Scientist: Two sequences to start with. The target, a shikimate kinase from Sphingobacteriaceae: MKPIFLIGFMGSGKTTWGKKLAKKMDLPFVDLDHVFVEEYKMDIPSYFKLHGEEQFRIAEQQILKKQANTDAVISTGGGTPCFFDNMDWIVENGISVYLFHTPQSLYARLNTPKIVERPALKNLSNEELLAFIEEKLEERSEHYERAHIKIDQIHTSLEEIEERIQNHLTEKTI
The binder we begin from, a 114-residue nanobody: QVQLQESGGGLVQAGGSLRLSCAASGSSSSFAIVGWYRQAPGKQREFVAISDYGDIMYAGSVKGRFTISRDNAKNTVYLQMNSLEPEDTAVYYCNVQKDGEGYWGQGTQVTVSA

Modelled complex:
């Protein structure tokens, strides 16, 4: 079976929903950022600082392209599809699933405290964060929108995501 | 139940450096999203740095001076703060997200004197 690549901005739920989807489909879950840390023996921000962004994006591409025959649900980094020919490669070598969110939804997911323990914190405003998300998502949307399957994640159940993937697999096999 | 403990705050002169740590307990798995936020007296909380594995975002006021990092083996998040300015004076909060839920630390005070 081809790898299933989850694509989306920071906060879109790639890891959380990726694990749930993998469990439902009886597949391994692979997080490419974790693969990076295992291979290079350092976390991504430290790698950026030591070697720079250009070197990170080259290494990221190498790790991505190693997944051509990985039978798993694979969570990509938010920037992974946006560099080099990575999105072309993803579309050709796997099933790409874009976990779509509005900037407002991403902002809420990134800025919301756990209500039970910190109710006074839930009303914090962070206009710079929202503006950053809006700008960055606008830059990246042309890459994300090329995915085979676009999921409005808030309004789409796990069962519906799996069904759309299975339908895509059936159409390609026949 | 995830519990977070920040440390490494304190008093430092302008131009100095601090490294904040945030140790997580109550979970055996890594977090999808980690971040640092801060709140200065009389101001609303603002983001400082947010990272998932493939993306890193910094607030404009700290970009180039601060570096977020993590050590998954120690279940710890870091914020390296260089070239500190008096405007960086705030309580700094660690944030992590696991299984769609966000967790916050109690905060650590950073005070930058002129």
Where on the target does it sit?

Colleague: Around the glycine-rich loop near Met10 to Thr16, which in this enzyme family helps hold ATP. Next to it lie an acidic spot at Asp31 and Asp33, a greasy patch of Ile44, Pro45 and Phe48, a stretch from Arg109 to Lys114, and a helix carrying Glu128, Leu129 and Phe132. Arg140 is close by. All the structures here are computed, and so is every shift in binding; nothing was measured. Residues are numbered straight along each chain, not by an antibody scheme.

Scientist: The first candidate is D55L + A59G, both in the binder's CDR2. How is binding affected?

Colleague: Negatively, by prediction, so the parent stays as it is. In the parent, Asp55 pairs its charge with the target's Arg140, hydrogen-bonds to the backbone of Gly79 and rests against Met10 and Gly78. Ala59 only grazes Glu128. The variant has no reliable modelled position, so its new contacts are unknown. Leucine has no charge to offer Arg140, which may be the cost, though the pair doesn't isolate it.

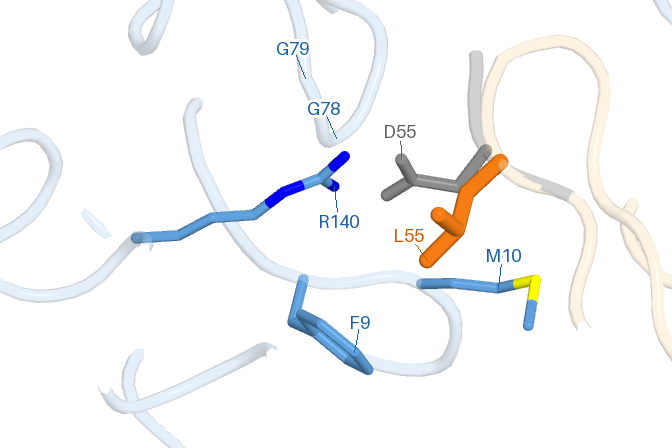
D55L in close-up, with the old side chain gray, the new one orange, and the target's Phe9, Met10, Gly78, Gly79 and Arg140 blue. These views use one predicted model apiece and draw its polar contacts as dashes; the description keeps to bonds found in a majority of the models.

Scientist: Next, S51E + Y53K, again in CDR2. Does this affect how the binder binds the target?

Colleague: It doesn't appear to; predicted binding is about level, and the parent stands. Ser51 lightly meets the target's Met10 and Pro45, and Glu51 settles against Pro45. Tyr53 sits against Asp31 and Asp33, with its backbone bonded to Asp33. Lys53 gives up that backbone bond, forms a salt bridge with Asp31 and touches Asp33 and Gly77. Elsewhere, the binder's Ala32, Ile68 and Arg70 each lose a contact. The new salt bridge may simply be offset by those losses.

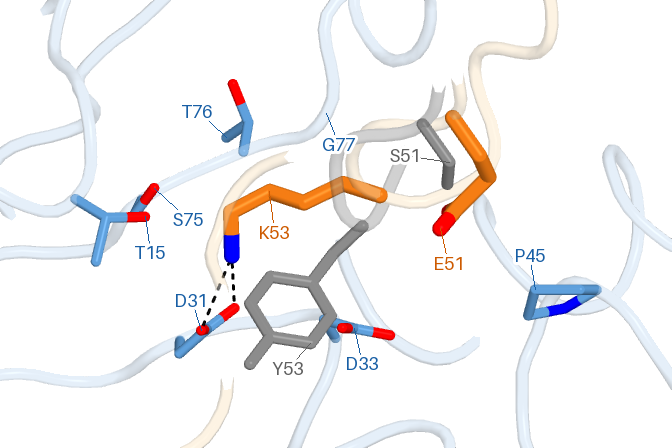
S51E and Y53K in close-up, with target residues Thr15, Asp31, Asp33, Pro45, Ser75, Thr76 and Gly77.

Scientist: What is the net effect on binding when the parent is altered to give Y53Q + D55G?

Colleague: A large net loss in predicted binding, so the parent is kept. Tyr53 has its place beside Asp31 and Asp33, and Asp55 has its salt bridge with Arg140. Glycine has no side chain, so it cannot keep that charge pair, which probably hurts. The share due to Gln53 can't be separated, and the variant's own placement is too uncertain to read.

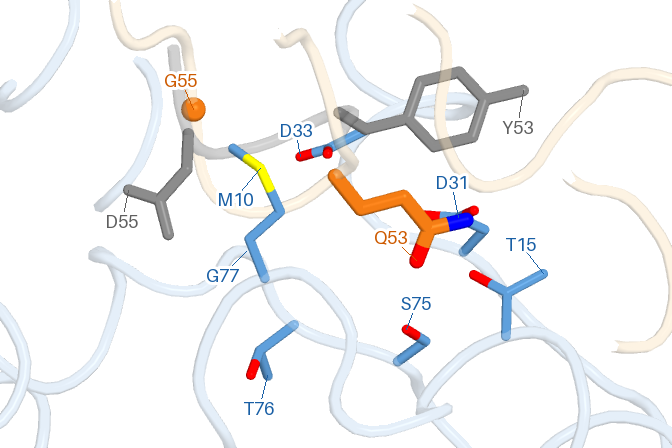
Y53Q and D55G laid onto the earlier design's pose, with target residues Met10, Thr15, Asp31, Asp33, Ser75, Thr76 and Gly77.

Scientist: True or false: D55Y + I56A would boost the binder's affinity for the target.

Colleague: False; predicted affinity drops a long way, and the parent is unchanged. Asp55 is the partner of Arg140, while its neighbor Ile56 lies against Ile44, Pro45 and Phe48. Tyrosine removes the negative charge and alanine shrinks the greasy side chain. Either could do the damage, and with no dependable model of the variant, the two can't be told apart.

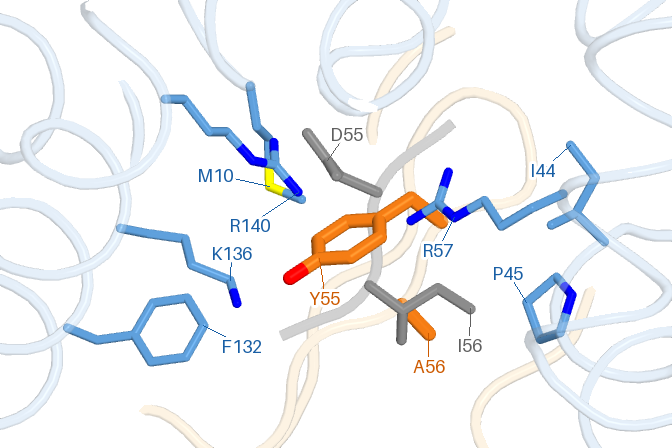
D55Y and I56A laid onto the earlier design's pose, with target residues Met10, Ile44, Pro45, Arg57, Phe132, Lys136 and Arg140.

Scientist: Moving to CDR1, is it true, as one of our group thinks, that the A32E + I33L variant binds the target more poorly than the parent?

Colleague: No, it is predicted to bind more strongly, and it becomes the new parent. The contacts don't explain why. Residue 32 touches Thr15 before and after, and residue 33 stays against Leu110. Elsewhere, Ile56 loses Phe48 and Ile68 loses Pro45. The gain belongs to the pair, since neither substitution was tried alone.

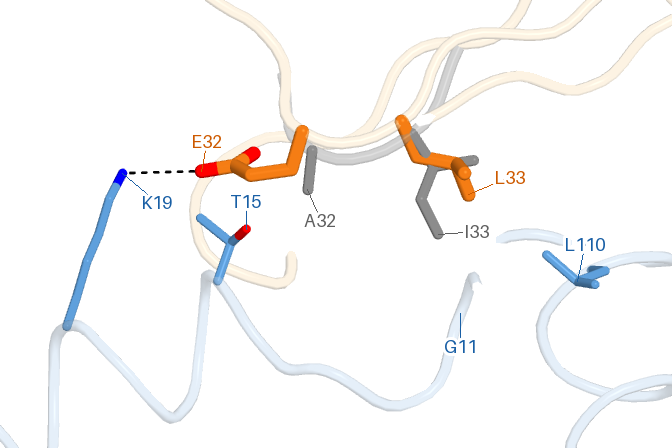
A32E and I33L in close-up, with target residues Gly11, Thr15, Lys19 and Leu110.

Scientist: On that new parent, how is binding affected by D52F + G54S in CDR2?

Colleague: Negatively, according to the predictions, so the parent holds. Asp52 rests on Met10 and forms a salt bridge with the target's Lys14. Gly54 uses its backbone to bond with Arg57. The variant can't be placed with any certainty, but phenylalanine carries no charge for Lys14, and that is a likely weakness. What Ser54 contributes is unclear.

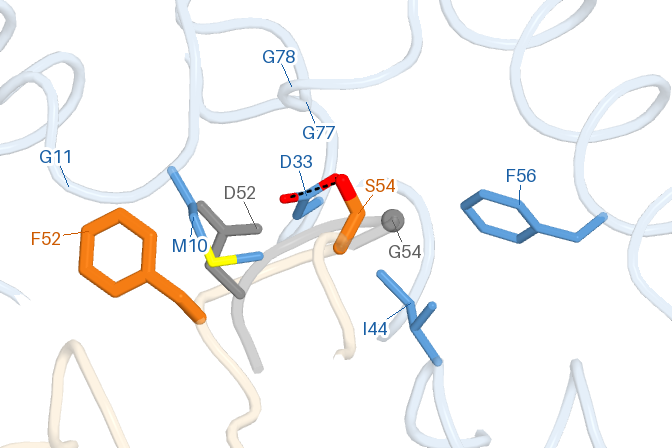
D52F and G54S in close-up, with target residues Met10, Gly11, Asp33, Ile44, Phe56, Gly77 and Gly78.

Scientist: Tell me whether L33Y + A59S affects how the binder binds the target.

Colleague: It seems to: binding is predicted to weaken greatly, and the parent remains. Leu33 in CDR1 sits against Leu110, while Ala59 in CDR2 does little more than brush Glu128. Tyrosine is bulkier than leucine and more polar, so it may suit the place beside Leu110 badly. That is a guess, because the variant lacks a trustworthy pose and Ser59 came along with it.

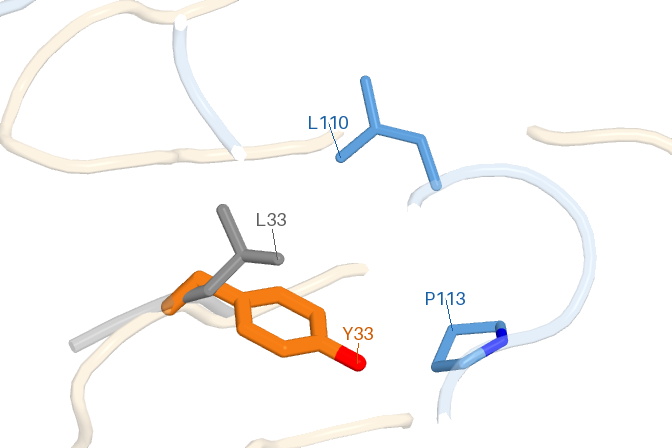
L33Y laid onto the earlier design's pose, with target residues Leu110 and Pro113.

Scientist: What is the net effect of altering the parent to Y53K + G54R?

Colleague: A heavy net loss in predicted binding; the parent carries on. In this parent, Tyr53 touches Leu32, Asp33, Ile44 and Gly77, and Gly54 keeps its backbone bond to Arg57. Lys53 made little difference earlier, when paired with Glu51 on the starting design. Arg54 would bring a positive charge near the target's own Arg57, so repulsion is possible. The modelled variant is too unsure to confirm it.

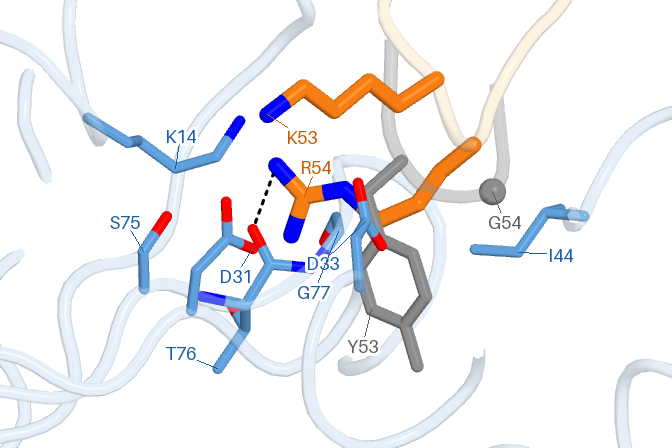
Y53K and G54R in close-up, with target residues Lys14, Asp31, Asp33, Ile44, Ser75, Thr76 and Gly77.

Scientist: True or false: G54M + E101V, one in CDR2 and one in CDR3, would boost the binder's affinity.

Colleague: False; predicted affinity stays about level, and the parent is retained. Met54 swaps the backbone bond with Arg57 for broad contact with Leu32, Asp33, Ile44, Phe56, Glu60 and Gly77. Glu101 has no lasting partner in this parent, and Val101 finds Ile115. Gln44 also gains a hydrogen bond to Ser125, while Gly60 loses its backbone bond to Glu128. Why so much added contact brings no expected benefit, the contacts don't say.

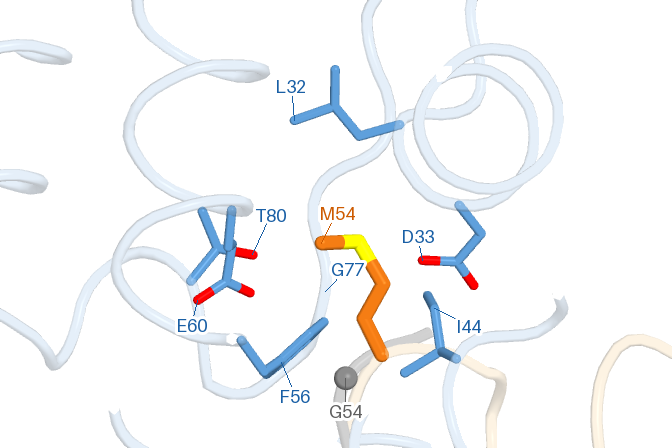
G54M in close-up, with target residues Leu32, Asp33, Ile44, Phe56, Glu60, Gly77 and Thr80.

Scientist: Is it true that the D52E + Q97W variant binds the target more poorly than the parent? I'd value your opinion.

Colleague: No, stronger binding is predicted, and this candidate is now the parent. Glu52 keeps Asp52's contact with Met10 and its salt bridge with Lys14, and adds a hydrogen bond to the backbone of Gly11. In CDR3, Gln97 hardly meets Arg109 and Pro113, whereas Trp97 lies against Gly11, Arg109 and Leu110. Gln44 gains Ser125 and Ile56 gains Phe48. Larger side chains that keep the charge at 52 and add aromatic surface at 97 probably help, but their shares are unknown.

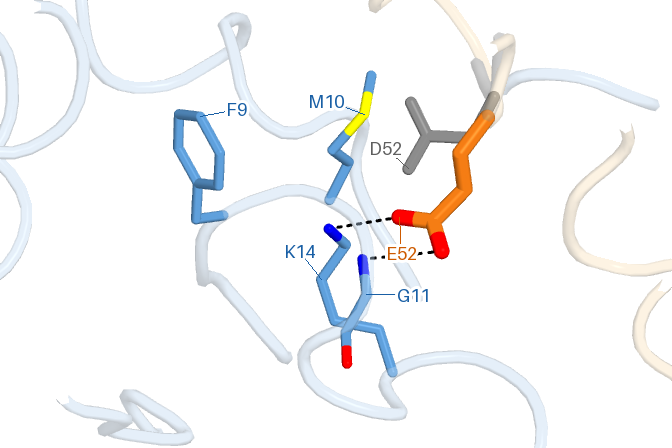
D52E in close-up, with target residues Phe9, Met10, Gly11 and Lys14.

Scientist: How is binding affected by I50W + M57G, at two CDR2 positions?

Colleague: Very negatively, as predicted, so the parent stays. Ile50 is lodged against the target's Met10 and Leu129, and Met57 against Met10 and Phe132. Glycine leaves nothing to cover Met10 and Phe132, a plausible cause. Trp50, much larger than isoleucine, could be at fault too. No believable pose exists to decide between them.

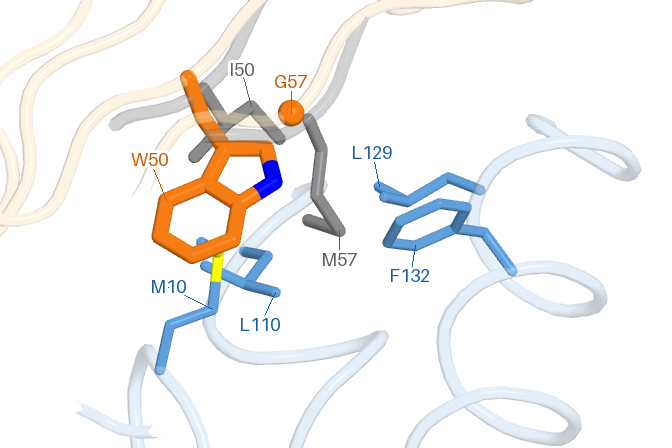
I50W and M57G laid onto the earlier design's pose, with target residues Met10, Leu110, Leu129 and Phe132.

Scientist: Does E52Y + I56L affect how the binder binds the target?

Colleague: It seems to: predicted binding weakens sharply, and the parent is not replaced. Glu52 holds Lys14 by charge, bonds to the backbone of Gly11 and touches Met10. Ile56 rests on Pro45 and Phe48. Leucine is about as large and greasy as isoleucine, so losing the charge opposite Lys14 looks the likelier problem. That stays an inference, as the variant's position is unresolved.

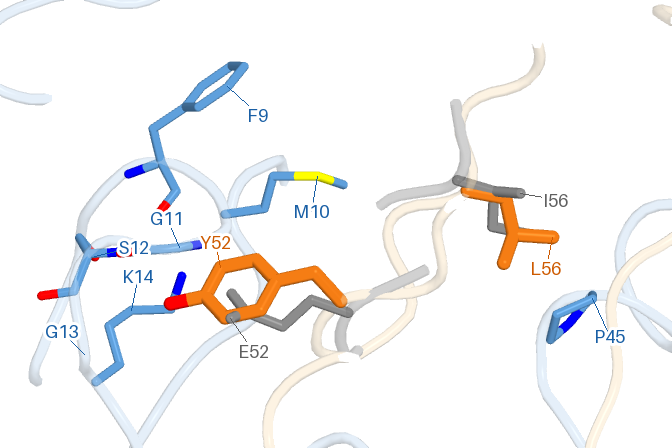
E52Y and I56L laid onto the earlier design's pose, with target residues Phe9, Met10, Gly11, Ser12, Gly13, Lys14 and Pro45.

Scientist: What is the net effect when the parent becomes L33I + E52Y?

Colleague: Another large net loss in predicted binding, and the parent survives. Leu33 sits against Leu110, and isoleucine is just as greasy. Tyr52 again lacks the charge that answers Lys14. It is shared by both of these failing pairs, which adds suspicion without proving it, since Ile33 was never tested alone. Once more, the variant's contacts can't be read.

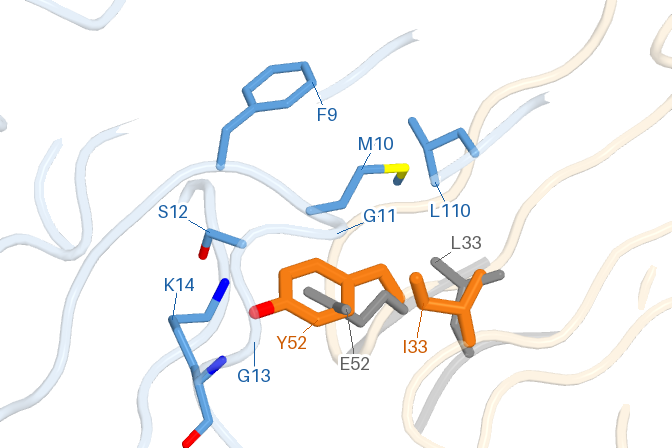
L33I and E52Y laid onto the earlier design's pose, with target residues Phe9, Met10, Gly11, Ser12, Gly13, Lys14 and Leu110.

Scientist: True or false: S30R + S51N, in CDR1 and CDR2, would boost the binder's affinity.

Colleague: True, predicted affinity goes up, and the parent is now this variant. Ser30 has no steady partner, but Arg30, with its longer side chain, reaches the target's His34. Asn51 sits more firmly on Pro45 than Ser51 does. Tyr53 picks up Phe36 and Phe56, and Ile68 regains Pro45, though Asp55 loses its bond to the backbone of Gly79. The added reach probably helps, but the credit belongs to the pair.

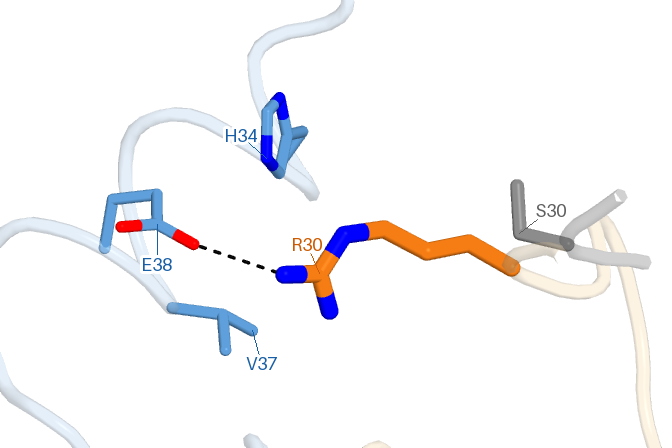
S30R in close-up, with target residues His34, Val37 and Glu38.

Scientist: Is it true, as my colleague down the hall thinks, that the E32W + G102S variant binds more poorly than the parent?

Colleague: Yes, your colleague is right as far as the predictions go, and by a wide margin, so the parent stands. Glu32 touches Thr15 and hydrogen-bonds to Thr16. In CDR3, Gly102 has only slight contact with Lys114. A bulky aromatic ring in place of a smaller, charged side chain may not fit beside those threonines. Ser102's part is unknown, and the model can't settle where the variant sits.

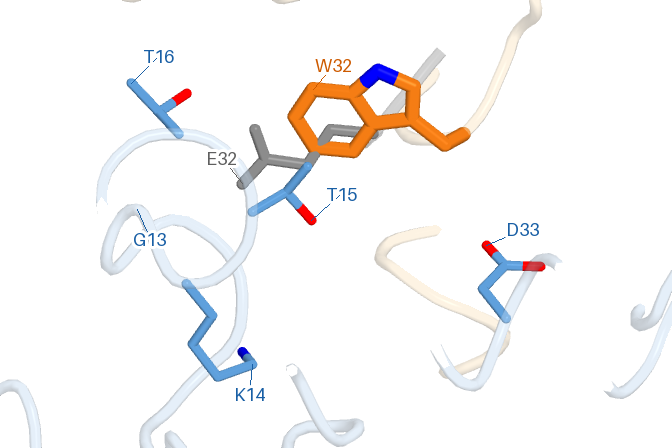
E32W laid onto the earlier design's pose, with target residues Gly13, Lys14, Thr15, Thr16 and Asp33.

Scientist: How is binding affected by N51S + M57I?

Colleague: It isn't, really; the prediction is about even, and the parent is kept. Ser51 loosens the hold on Pro45 that Asn51 has. Ile57 still covers Met10 and Phe132, as Met57 does, presumably because both side chains are greasy and sizeable. Nearby, Ile50 gains Leu110 while Leu33 loses it.

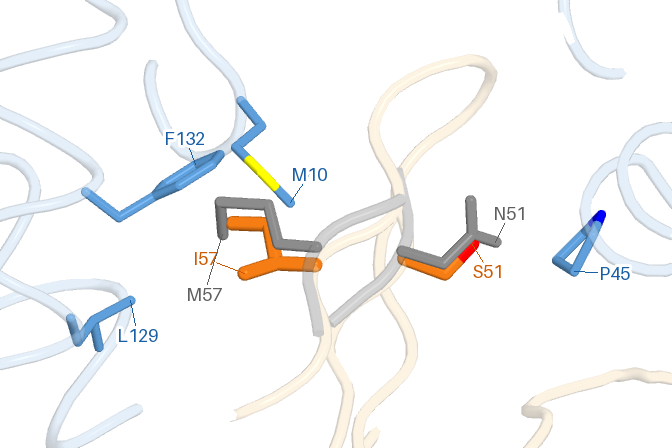
N51S and M57I in close-up, with target residues Met10, Pro45, Leu129 and Phe132.

Scientist: Tell me whether Y53N + I56Y affects how the binder binds the target.

Colleague: It seems to: binding is predicted to weaken, and the parent is unchanged. Tyr53 bonds to the backbone of Leu32 and spreads over Leu32, Asp33, Phe36, Ile44, Phe56 and Gly77. Asn53 keeps only Asp33 from that set, adding hydrogen bonds to Ser75 and the backbone of Thr76. Tyr56 touches Ile44 and Pro45 but loses Phe48. Asn51 and Ile68 both lose Pro45, though Phe47 gains Phe132. Small, polar asparagine probably covers the greasy surface poorly.

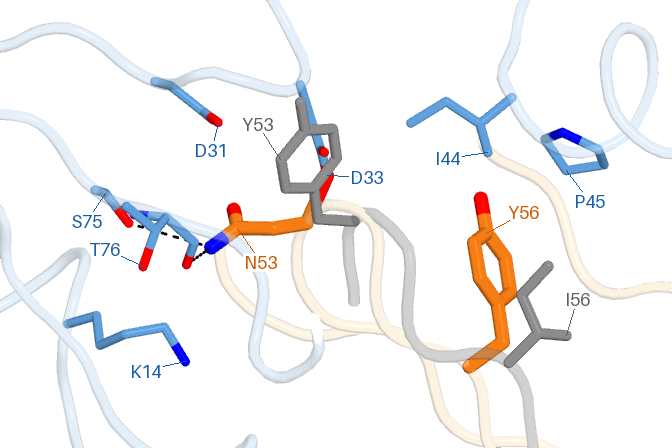
Y53N and I56Y in close-up, with target residues Lys14, Asp31, Asp33, Ile44, Pro45, Ser75 and Thr76.

Scientist: That was the last candidate. Which design comes out best?

Colleague: The S30R + S51N variant, which also carries A32E, I33L, D52E and Q97W. It is predicted to bind far better than the starting design, though its modelled interface earns only moderate confidence, and whether it really binds is unknown. Its sequence: QVQLQESGGGLVQAGGSLRLSCAASGSSSRFELVGWYRQAPGKQREFVAINEYGDIMYAGSVKGRFTISRDNAKNTVYLQMNSLEPEDTAVYYCNVWKDGEGYWGQGTQVTVSA

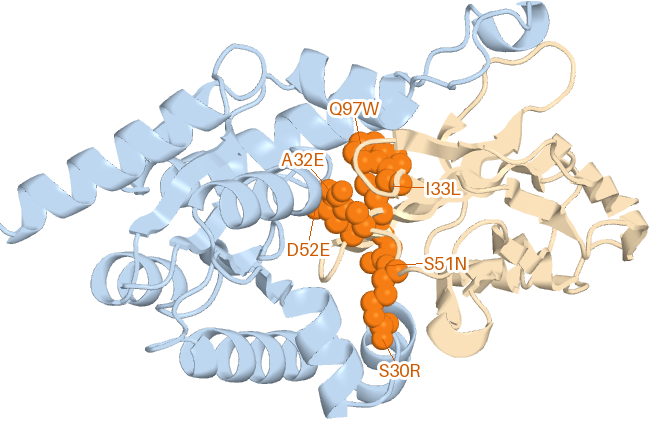
The whole final complex, with the target pale blue, the binder pale orange, and the side chains that differ from the start as orange spheres.

Scientist: So what does this target want from a binder?

Colleague: The predictions favor negative charge at two CDR2 positions. Residue 52 faces Lys14, where glutamate did well and both aromatic replacements sat in losing pairs. Residue 55 faces Arg140, and every pair that removed its aspartate lost.

Scientist: And the greasy positions?

Colleague: Keep medium-sized, greasy side chains at 33, 50, 56 and 57, facing Leu110, Met10, Leu129, Pro45, Phe48 and Phe132. Isoleucine serves as well as methionine at 57, as far as one pair shows. A broad aromatic suits 53, although lysine was once tolerated there, and tryptophan at 97 came with a gain. At the edge, arginine at 30 and glutamate at 32 also arrived in winning pairs.

Scientist: What should a designer avoid?

Colleague: Uncharged replacements at 52 and 55, tyrosine or tryptophan forced in at 33, 50 or 32, and arginine at 54, near Arg57. Position 51 looks forgiving. Nearly all of this rests on paired substitutions, so the single causes remain likely rather than shown.